Target, phosphohistidine phosphatase from Candidatus Marinarcus aquaticus: MMLELFLIRHAKSSWKDLTLDDFERPLNKRGKYSALFMSEKLLKKAAIPDMILCSPAKRAKATSKPFCKTLKVSNIHFDPLIYEASMHDLYTMIKQISPSHKKVFLIGHNPELNALAYELVQHQENIPTCGIVHIQFHTQLWENVTQECAKKVNFYFPKQYNDFFDYF

Starting binder, a 118-residue nanobody: QVQLVESGGGLVQAGGSLRLSCAASGSTFSLFAMGWYRQAPGKQRDFLAVILLDGDTEYADSVKGRFTISRDNAKNTAYLQMNSLKVEDTAVYYCAAGPDSRNSRAYWGQGTQVTVSS

Co-folded model of the target and the binder:
């Protein structure tokens, strides 16, 4: 019995308006495409989550939309804590997930996603925008997840794929 | 707190080139996205280009291929290389620094005039 966590960094932001509050910063054109592209790659892998936990920041919400649409997922929760989280806050949040959910996406921000991926599975690489770290835990309860039962399954990111560049 | 000073503006003939500089002081420059904007009389301020902390860039369609943004973190300076200038490029050019962090405050320079004559 395994639990699965996908750590997803929001897609690339637009800096066309530097006067925006950070919370309101939208995706740029590449970011919108990246989110769609990666959602289709996850569909091909049959990576369909039971629940999505997402930052309510505009860029994270926008990143989640292609994932919800492509993967036909309606169980998405926007938690303000994710926007200002420390790595510890995210770790605590993960431990509170209901055991009825076995495959969970967490759409958030760096540097705390980098820190959490390192803490759980010693992932040292920077997670680029719309990058995804896939983690499995050998336990049945989220409250019991630790590095001792964690395994990095894979690391996906847009520039890893040759056909990502066909659109540019 | 960041102070930005633009330089390099002036009069240039159409088809010519100018390089604008934006010198930053008062804070760690490497923590900011740097952008260039312009405003012609009676018009709204237009986005031109931005360069992020990691060196990624984005350009307005109207200047892509003609303008190049760059940064030198050691000199706390951002640059805008403007080639193939047109009369329509006549405007006051502004440098801006925006936080890459979850701090929303942006900083603006005072502007430098660029005039392109036919």
């Amino acid at each position: 019995m395994m639990l699965e966590l996908f750590l997803i960094r929001h897609a690339k932001s637009s800096w066309k308006d530097l006067t925006l509050d950070d919370f309101e910063r939208p995706l740029n054109k590449r970011g919108k495409y990246s989110a769609l592209f990666m959602s289709e790659k996850l569909l091909k892998k049959a990576a369909i989550p039971d629940m999505i936990l997402c930052s309510p920041a505009k860029r994270a919400k926008a990143t989640s939309k292609p994932f919800c649409k492509t993967l036909k997922v309606s169980n998405i929760h926007f938690d303000p804590l994710i926007y200002e989280a420390s790595m510890h806050d995210l770790y605590t949040m993960i431990k509170q997930i209901s055991p009825s959910h076995k495959k969970v996406f967490l759409i958030g921000h760096n540097p705390e996603l980098n820190a959490l991926a390192y803490e759980l599975v010693q992932h040292q690489e920077n997670i680029p925008t719309c990058g995804i770290v896939h983690i499995q835990f050998h336990t049945q309860l989220w409250e019991n997840v630790t590095q001792e039962c964690a395994k990095k399954v894979n690391f996906y990111f847009p520039k890893q794929y040759n056909d990502f560049f066909d659109y540019f | 707190q960041v102070q930005l000073v633009e330089s390099g503006g002036g009069l240039v003939q159409a088809g010519g080139s100018l390089r604008l500089s934006c010198a930053a002081s008062g804070s760690t420059f490497s923590l900011f996205a740097m952008g260039w904007y312009r405003q012609a009389p009676g018009k709204q301020r237009d986005f031109l280009a931005v360069i992020l902390l990691d060196g990624d860039t984005e350009y307005a369609d109207s200047v892509k291929g003609r303008f190049t943004i760059s940064r030198d973190n050691a000199k706390n300076t951002a640059y805008l290389q403007m080639n193939s200038l047109k009369v329509e490029d006549t405007a006051v050019y502004y440098c801006a620094a925006g936080p890459d962090s979850r701090n929303s405050r942006a900083y603006w320079g005072q502007g430098t005039q660029v005039t392109v004559s036919s």

The target site includes basic residues (R9, K12, K16, R30, R59, K159), acidic ones (D22, E84, E112) and aromatic or nonpolar ones (W15, L18, Y83, H109), mostly on loops and helices. Numbering is sequential along each chain and follows no antibody scheme.

All structures and outcomes here are computed, not measured. Each round mutates the template, meaning the best design so far. The starting nanobody cannot be placed reliably on the target, so its residues have no assignable contacts.

## Round 1: D54G, R102S

The binder gives up an acid in CDR2 and a base in CDR3. The predicted verdict is reduced binding. The variant cannot be placed either, so contacts offer no explanation.

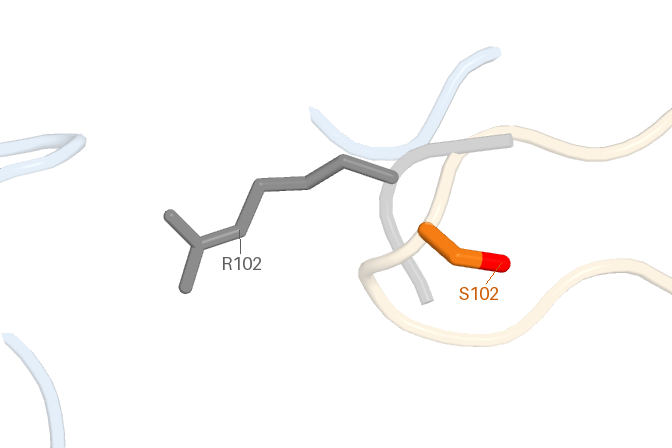
R102S, old binder overlaid on the new pose, with the old side chain gray and the new orange; target residues, blue in these close-ups, are too distant to appear. Throughout, dashed lines are the polar contacts of just the one model drawn; the text follows the consensus of the predictions, so the two can differ.

## Round 2: L52I, D100E, R102K

These are conservative swaps in CDR2 and CDR3. From what the model says, they likely have little effect on binding, and the template stays. A pose does emerge: binder K102 lies against target Y83 and H109 and pairs with E112. Binder I52 grazes target K12 and W15, while E100 finds no lasting partner.

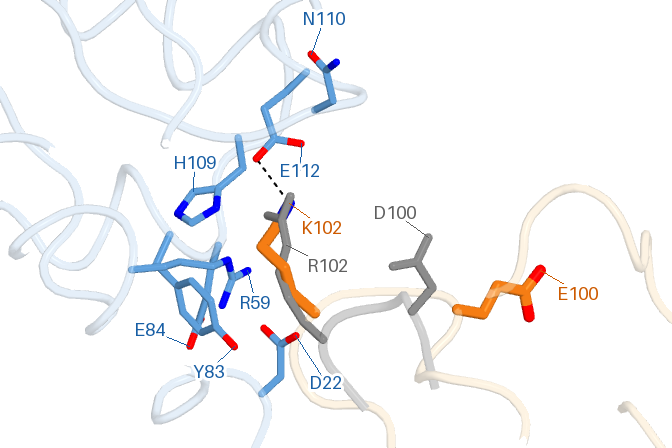
R102K and D100E, with target residues including D22, Y83, H109 and E112.

## Round 3: D100I, R102L

Two charged CDR3 residues become hydrophobic. Of the template and this variant, the better predicted binder is the template. No dependable pose is available to explain why.

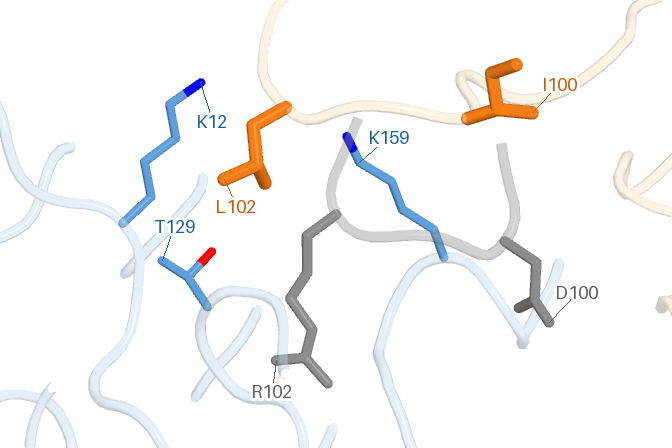
R102L and D100I, overlaid on the new pose, with target K12, T129 and K159.

## Round 4: D56S, E58G, S104G

CDR2 loses two acids and CDR3 a serine. Predicted affinity decreases relative to the template. Shedding negative charge may be costly near a site with many basic residues, but the placement is too uncertain to tell.

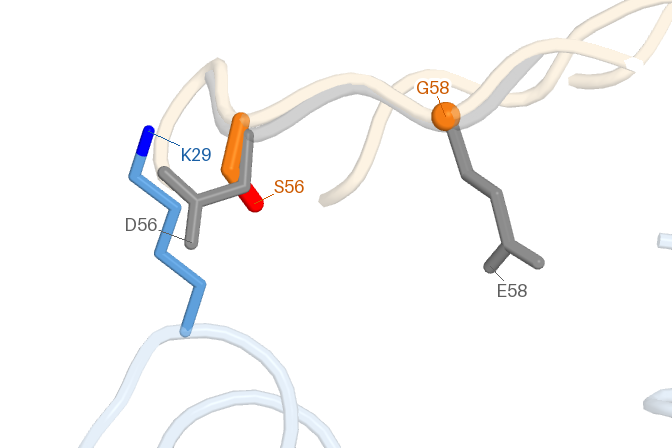
D56S and E58G, overlaid on the new pose, with target K29.

## Round 5: A33V, G35Q, D100F

Two small CDR1 residues grow, and a CDR3 acid becomes aromatic. The computed effect is unfavorable for binding. The complex remains unresolved, and no single mutation can be blamed.

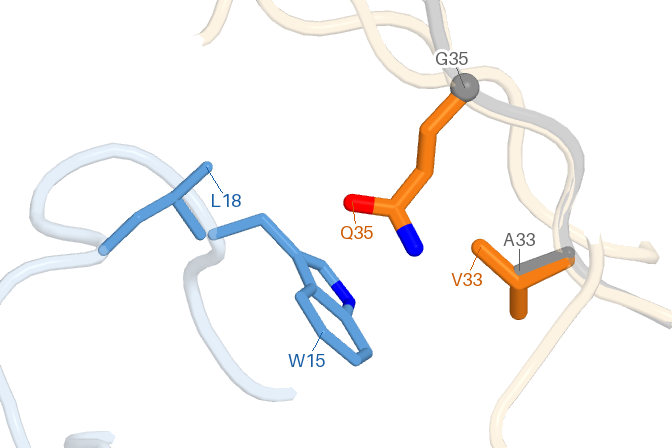
A33V and G35Q, overlaid on the new pose, with target W15 and L18.

## Round 6: V50D, D54T

Under evaluation is a pair that moves a CDR2 acid from position 54 to 50. The result is a looser predicted binder than the template. Net charge is unchanged, which hints that position matters, though there are no trustworthy contacts to check.

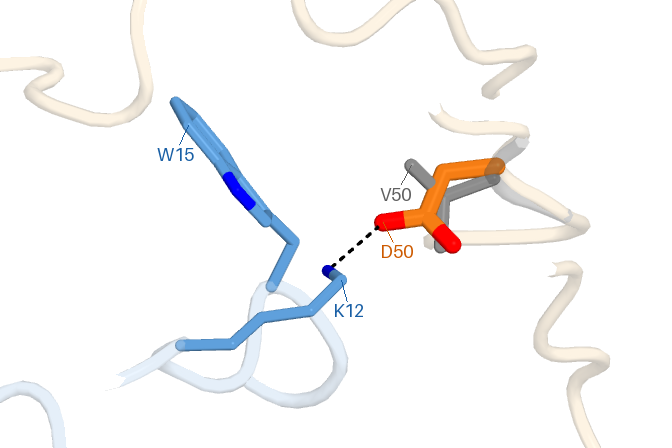
V50D, overlaid on the new pose, with target K12 and W15.

## Round 7: G35F, E58W

Large aromatics replace a CDR1 glycine and a CDR2 glutamate. The model's verdict is reduced binding. The nanobody still has no settled orientation, leaving the cause open.

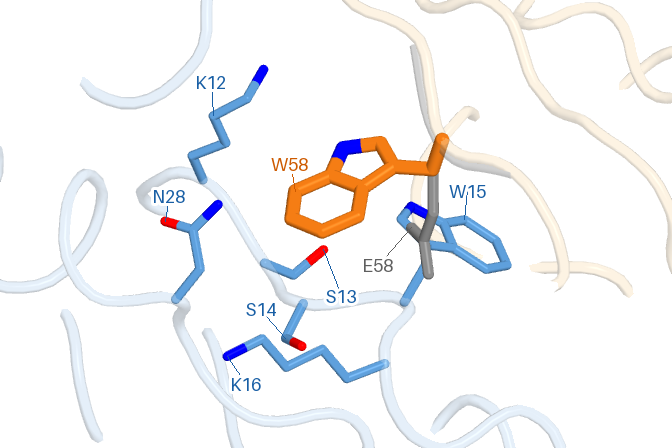
E58W, overlaid on the new pose, with target residues including K12, W15, K16 and N28.

## Round 8: V50F, D56W

A valine and an aspartate in CDR2 both become aromatic. According to the model, this likely diminishes binding. Added bulk or lost charge could be responsible, but no reliable structure distinguishes them.

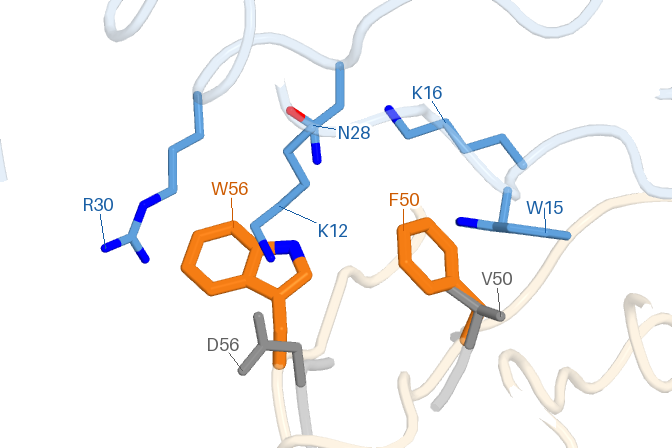
D56W and V50F, with target K12, W15, K16, N28 and R30.

## Round 9: L52D, G98V

A CDR2 leucine becomes acidic, and a CDR3 glycine gains a branched side chain. Of the two designs, the better predicted binder is the variant, by a wide margin. It becomes the template.

Binder D52 forms a salt bridge with target K12, and binder V98 nestles against target W15 and L18. A charge pair beside a hydrophobic contact plausibly fixes the orientation, though the mutations arrive together and neither earns sole credit.

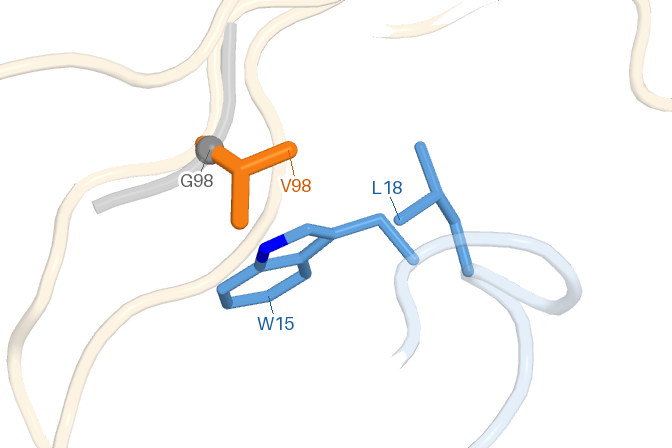
G98V, overlaid on the new pose, with target W15 and L18.

## Round 10: D54N, V98P, D100T

In the template, D54 brushes target K12, V98 rests on W15 and L18, and D100 pairs with R9. The variant's modelled affinity is lower than the template's.

Binder P98 keeps the hydrophobic partners, but N54 only skims target R9 and N126, and T100 trades the salt bridge for a faint contact with D22. Removing acids near basic residues may be the cost, or proline may constrain CDR3.

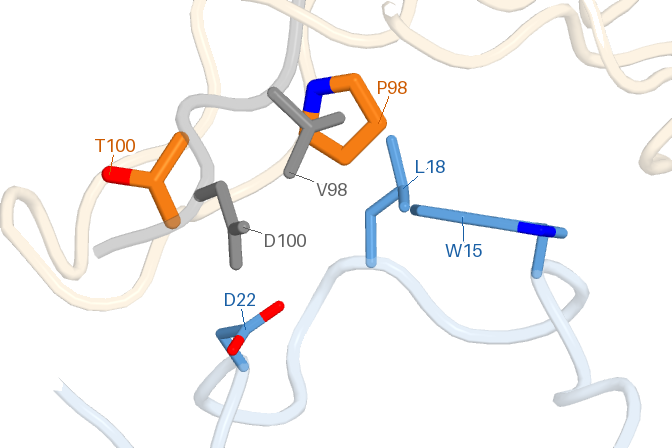
V98P and D100T, overlaid on the new pose, with target W15, L18 and D22.

## Round 11: D56N, V98P, A106V

Binder D56 makes salt bridges to target K12 and K159, V98 contacts W15 and L18, and A106 touches L18. The predicted effect is strongly unfavorable for binding.

The defined pose disappears. V98P retains its contacts in round 10, so suspicion falls on neutralizing D56, crowding position 106, or the combination.

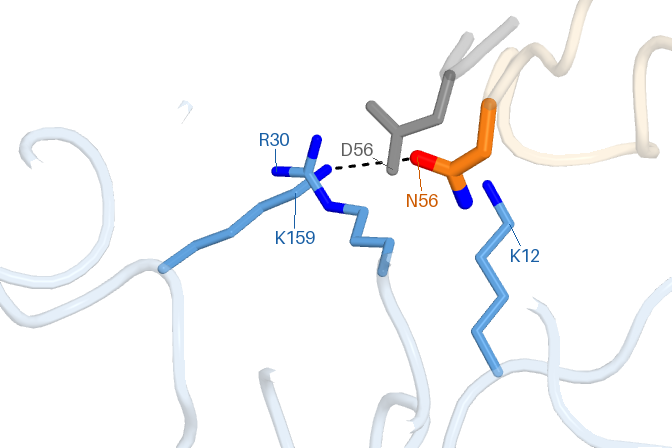
D56N, with target K12, R30 and K159.

## Round 12: D56S, R102Q

Binder D56 pairs with target K12 and K159. Binder R102 lies along target Y83 and H109, hydrogen-bonds to the backbones of Y83 and N110, and forms a salt bridge with E112. With both mutated, the nanobody is expected to bind more loosely than the template.

Binder S56 hydrogen-bonds to target K12, while Q102 keeps the ring contacts and hydrogen-bonds to E112 and the Y83 backbone. These neutral bonds seem to be poor substitutes for charge pairs, even with new links from binder D54 to target K159 and binder N103 to target Y83.

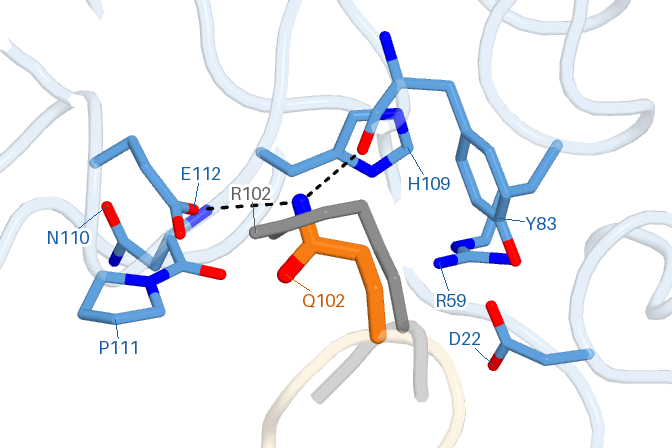
R102Q, with target residues including Y83, H109, N110 and E112.

## Round 13: D52I, D100N

Binder D52 and D100 form salt bridges with target K12 and R9, respectively. The computed verdict is reduced binding.

Both bridges go. Binder I52 settles against target W15, which N100 scarcely reaches. The added nonpolar contact apparently fails to repay the lost charges, whose separate contributions are unknown.

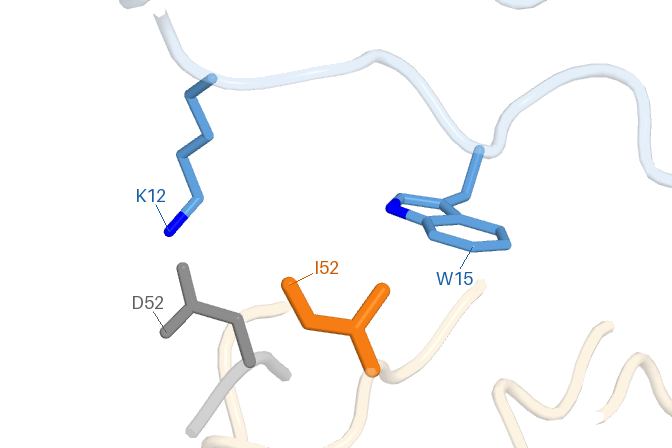
D52I, with target K12 and W15.

## Round 14: L31F, R105E

Neither L31 in CDR1 nor R105 in CDR3 holds a persistent contact with the target. The model suggests that mutating them leaves binding about the same, so the template is kept. F31 and E105 also stay off the interface, which probably explains why even a charge reversal is tolerated.

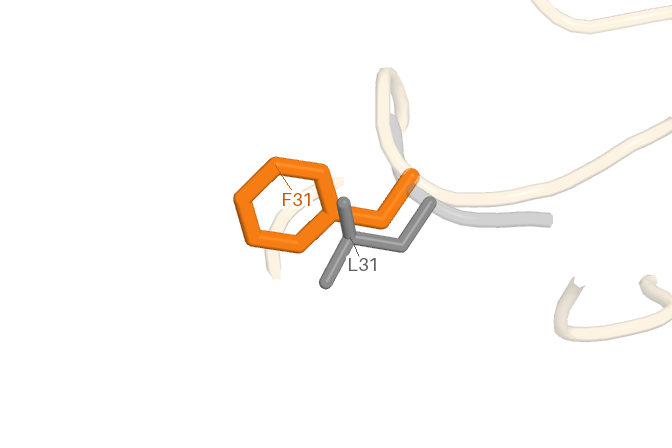
L31F, with no target residue near enough to draw.

## Round 15: T28S, S30P

These CDR1 residues have no regular partner on the target. Between template and variant, neither is clearly the better predicted binder, and the mutations are set aside. The new residues remain unengaged. Binder framework residue F47 picks up contact with target W15, without evident benefit.

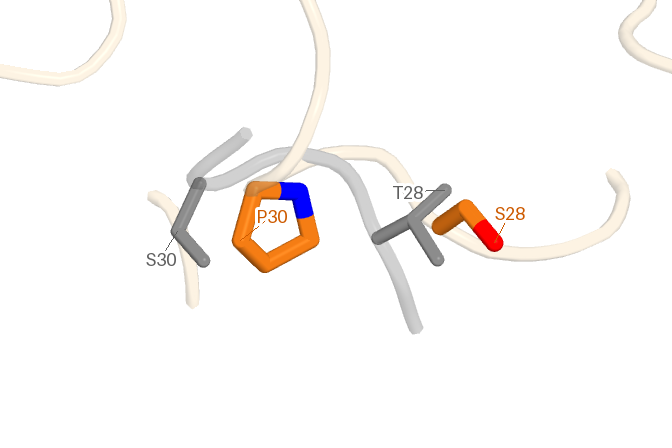
T28S and S30P, with no target residue within drawing range.

## Round 16: L31F, F32D, R105E

The round 14 pair returns with a mutation at F32, another CDR1 residue lacking a stable target contact. Predicted affinity increases relative to the template, and all three mutations carry forward.

Binder D32 now lies against target W15, while F31 and E105 remain free. Elsewhere, binder D56 gains contact with target R30, and D100 loses its bridge to R9, so that bridge appears dispensable. Comparison with round 14 points to F32D, at least in this background. A smaller, acidic residue may let CDR1 sit closer to W15 and its basic neighbors.

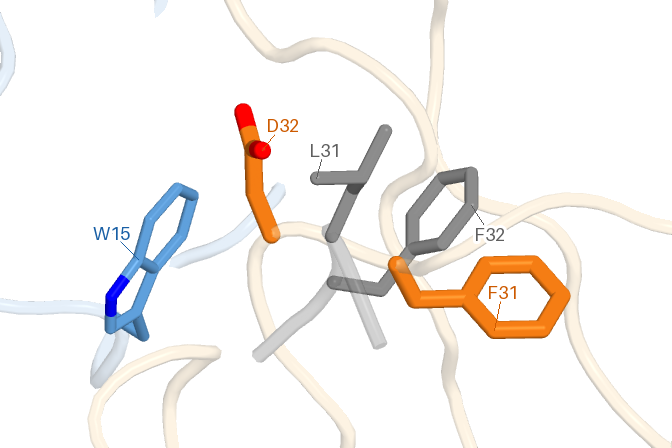
F32D and L31F, with target W15.

## Round 17: S30P, L53G

Neither S30 in CDR1 nor L53 in CDR2 consistently touches the target. The modelled effect is strongly favorable for binding, and the variant becomes the template.

P30 and G53 make no lasting contacts either, but binder D54 gains a hydrogen bond to the backbone of target T129. Glycine may let CDR2 bend to seat its neighbor better. S30P has no apparent effect alongside T28S in round 15, which fits that reading, although L53G is never tested alone.

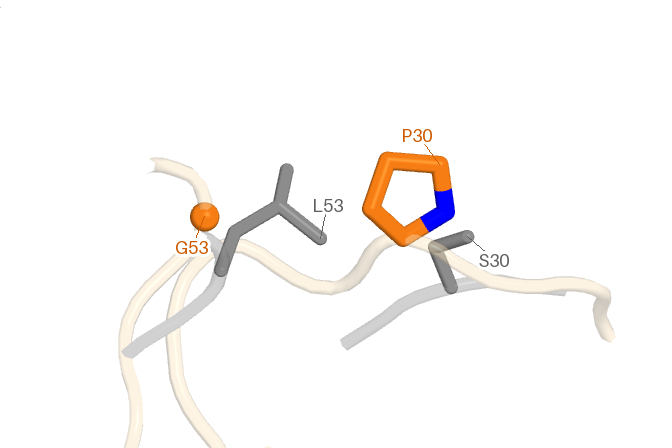
S30P and L53G, with no target residue close enough to show.

## Round 18: A33D, A106G

Binder A33 in CDR1 sits against target W15, and A106 in CDR3 against L18. The design carrying both mutations is predicted to be a far looser binder than the template.

Binder D33 pairs with target K12 and hydrogen-bonds to W15, while G106 lets go of L18. The pose shifts: binder D32 leaves W15, and D54 loses salt bridges to R9 and K12. Binder D52, D54 and E58 gain packing against target K12, K159 and K16, respectively. The new acid may compete for K12 and pull CDR2 out of register, and the missing methyl at 106 may add to the damage.

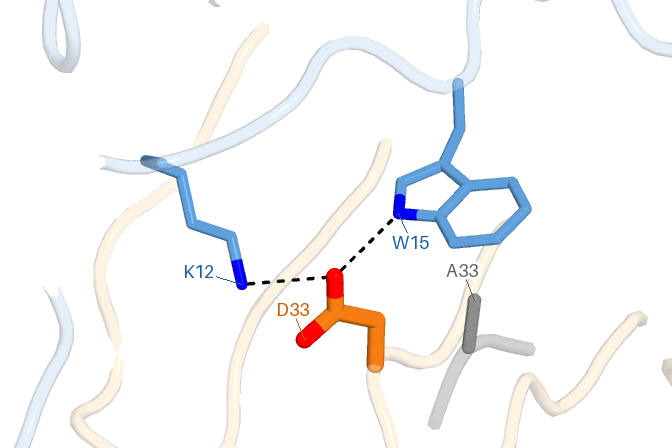
A33D, with target K12 and W15.

## The best design and what the target favors

The best design overall comes from round 17: QVQLVESGGGLVQAGGSLRLSCAASGSTFPFDAMGWYRQAPGKQRDFLAVIDGDGDTEYADSVKGRFTISRDNAKNTAYLQMNSLKVEDTAVYYCAAVPDSRNSEAYWGQGTQVTVSS

It carries S30P, L31F, F32D, L52D, L53G, G98V and R105E. Its interface is confidently modelled, and it is predicted to bind far better than the starting nanobody.

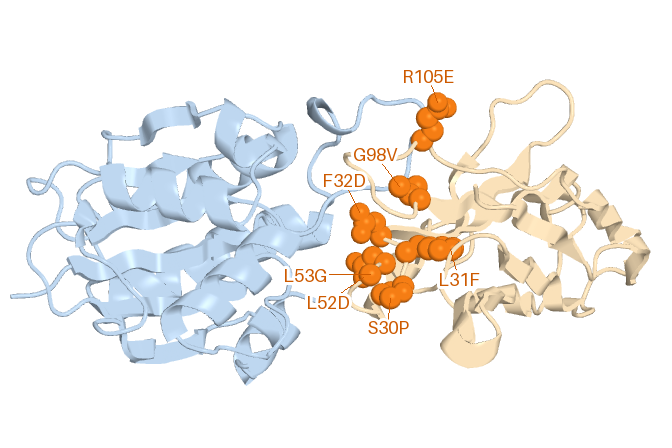
The whole final complex, with the target pale blue, the binder pale orange and side chains that differ from the start as orange spheres.

The predictions favor an acidic CDR2 facing the target's basic cluster. Binder D52, D54 and D56 all pair with target K12, with D54 also reaching R9 and D56 reaching R30 and K159. D54 hydrogen-bonds to target N126 and the T129 backbone, and binder E58 to N28. Glycine at 53 may help the loop take this shape.

Around target W15 and L18, they favor a close fit of mostly compact, nonpolar side chains. Binder A33, V50 and V98 meet W15, joined by D32 and S101. V98 and A106 cover L18 with framework Y37 and W108, and framework F47 rests on target K16.

At binder position 102, they favor a long, positive side chain that can lie along target Y83 and H109 and reach E112. Arginine does so despite nearby target R59, and lysine makes similar contacts.

Avoid neutralizing the CDR2 acids or position 102, putting large aromatics at 50, 56 or 58, introducing proline at 98, or replacing the alanines at 33 and 106. Each warning rests on combined mutations, but every such variant is predicted to bind less well. Judge an added salt bridge by what it displaces as well as what it forms.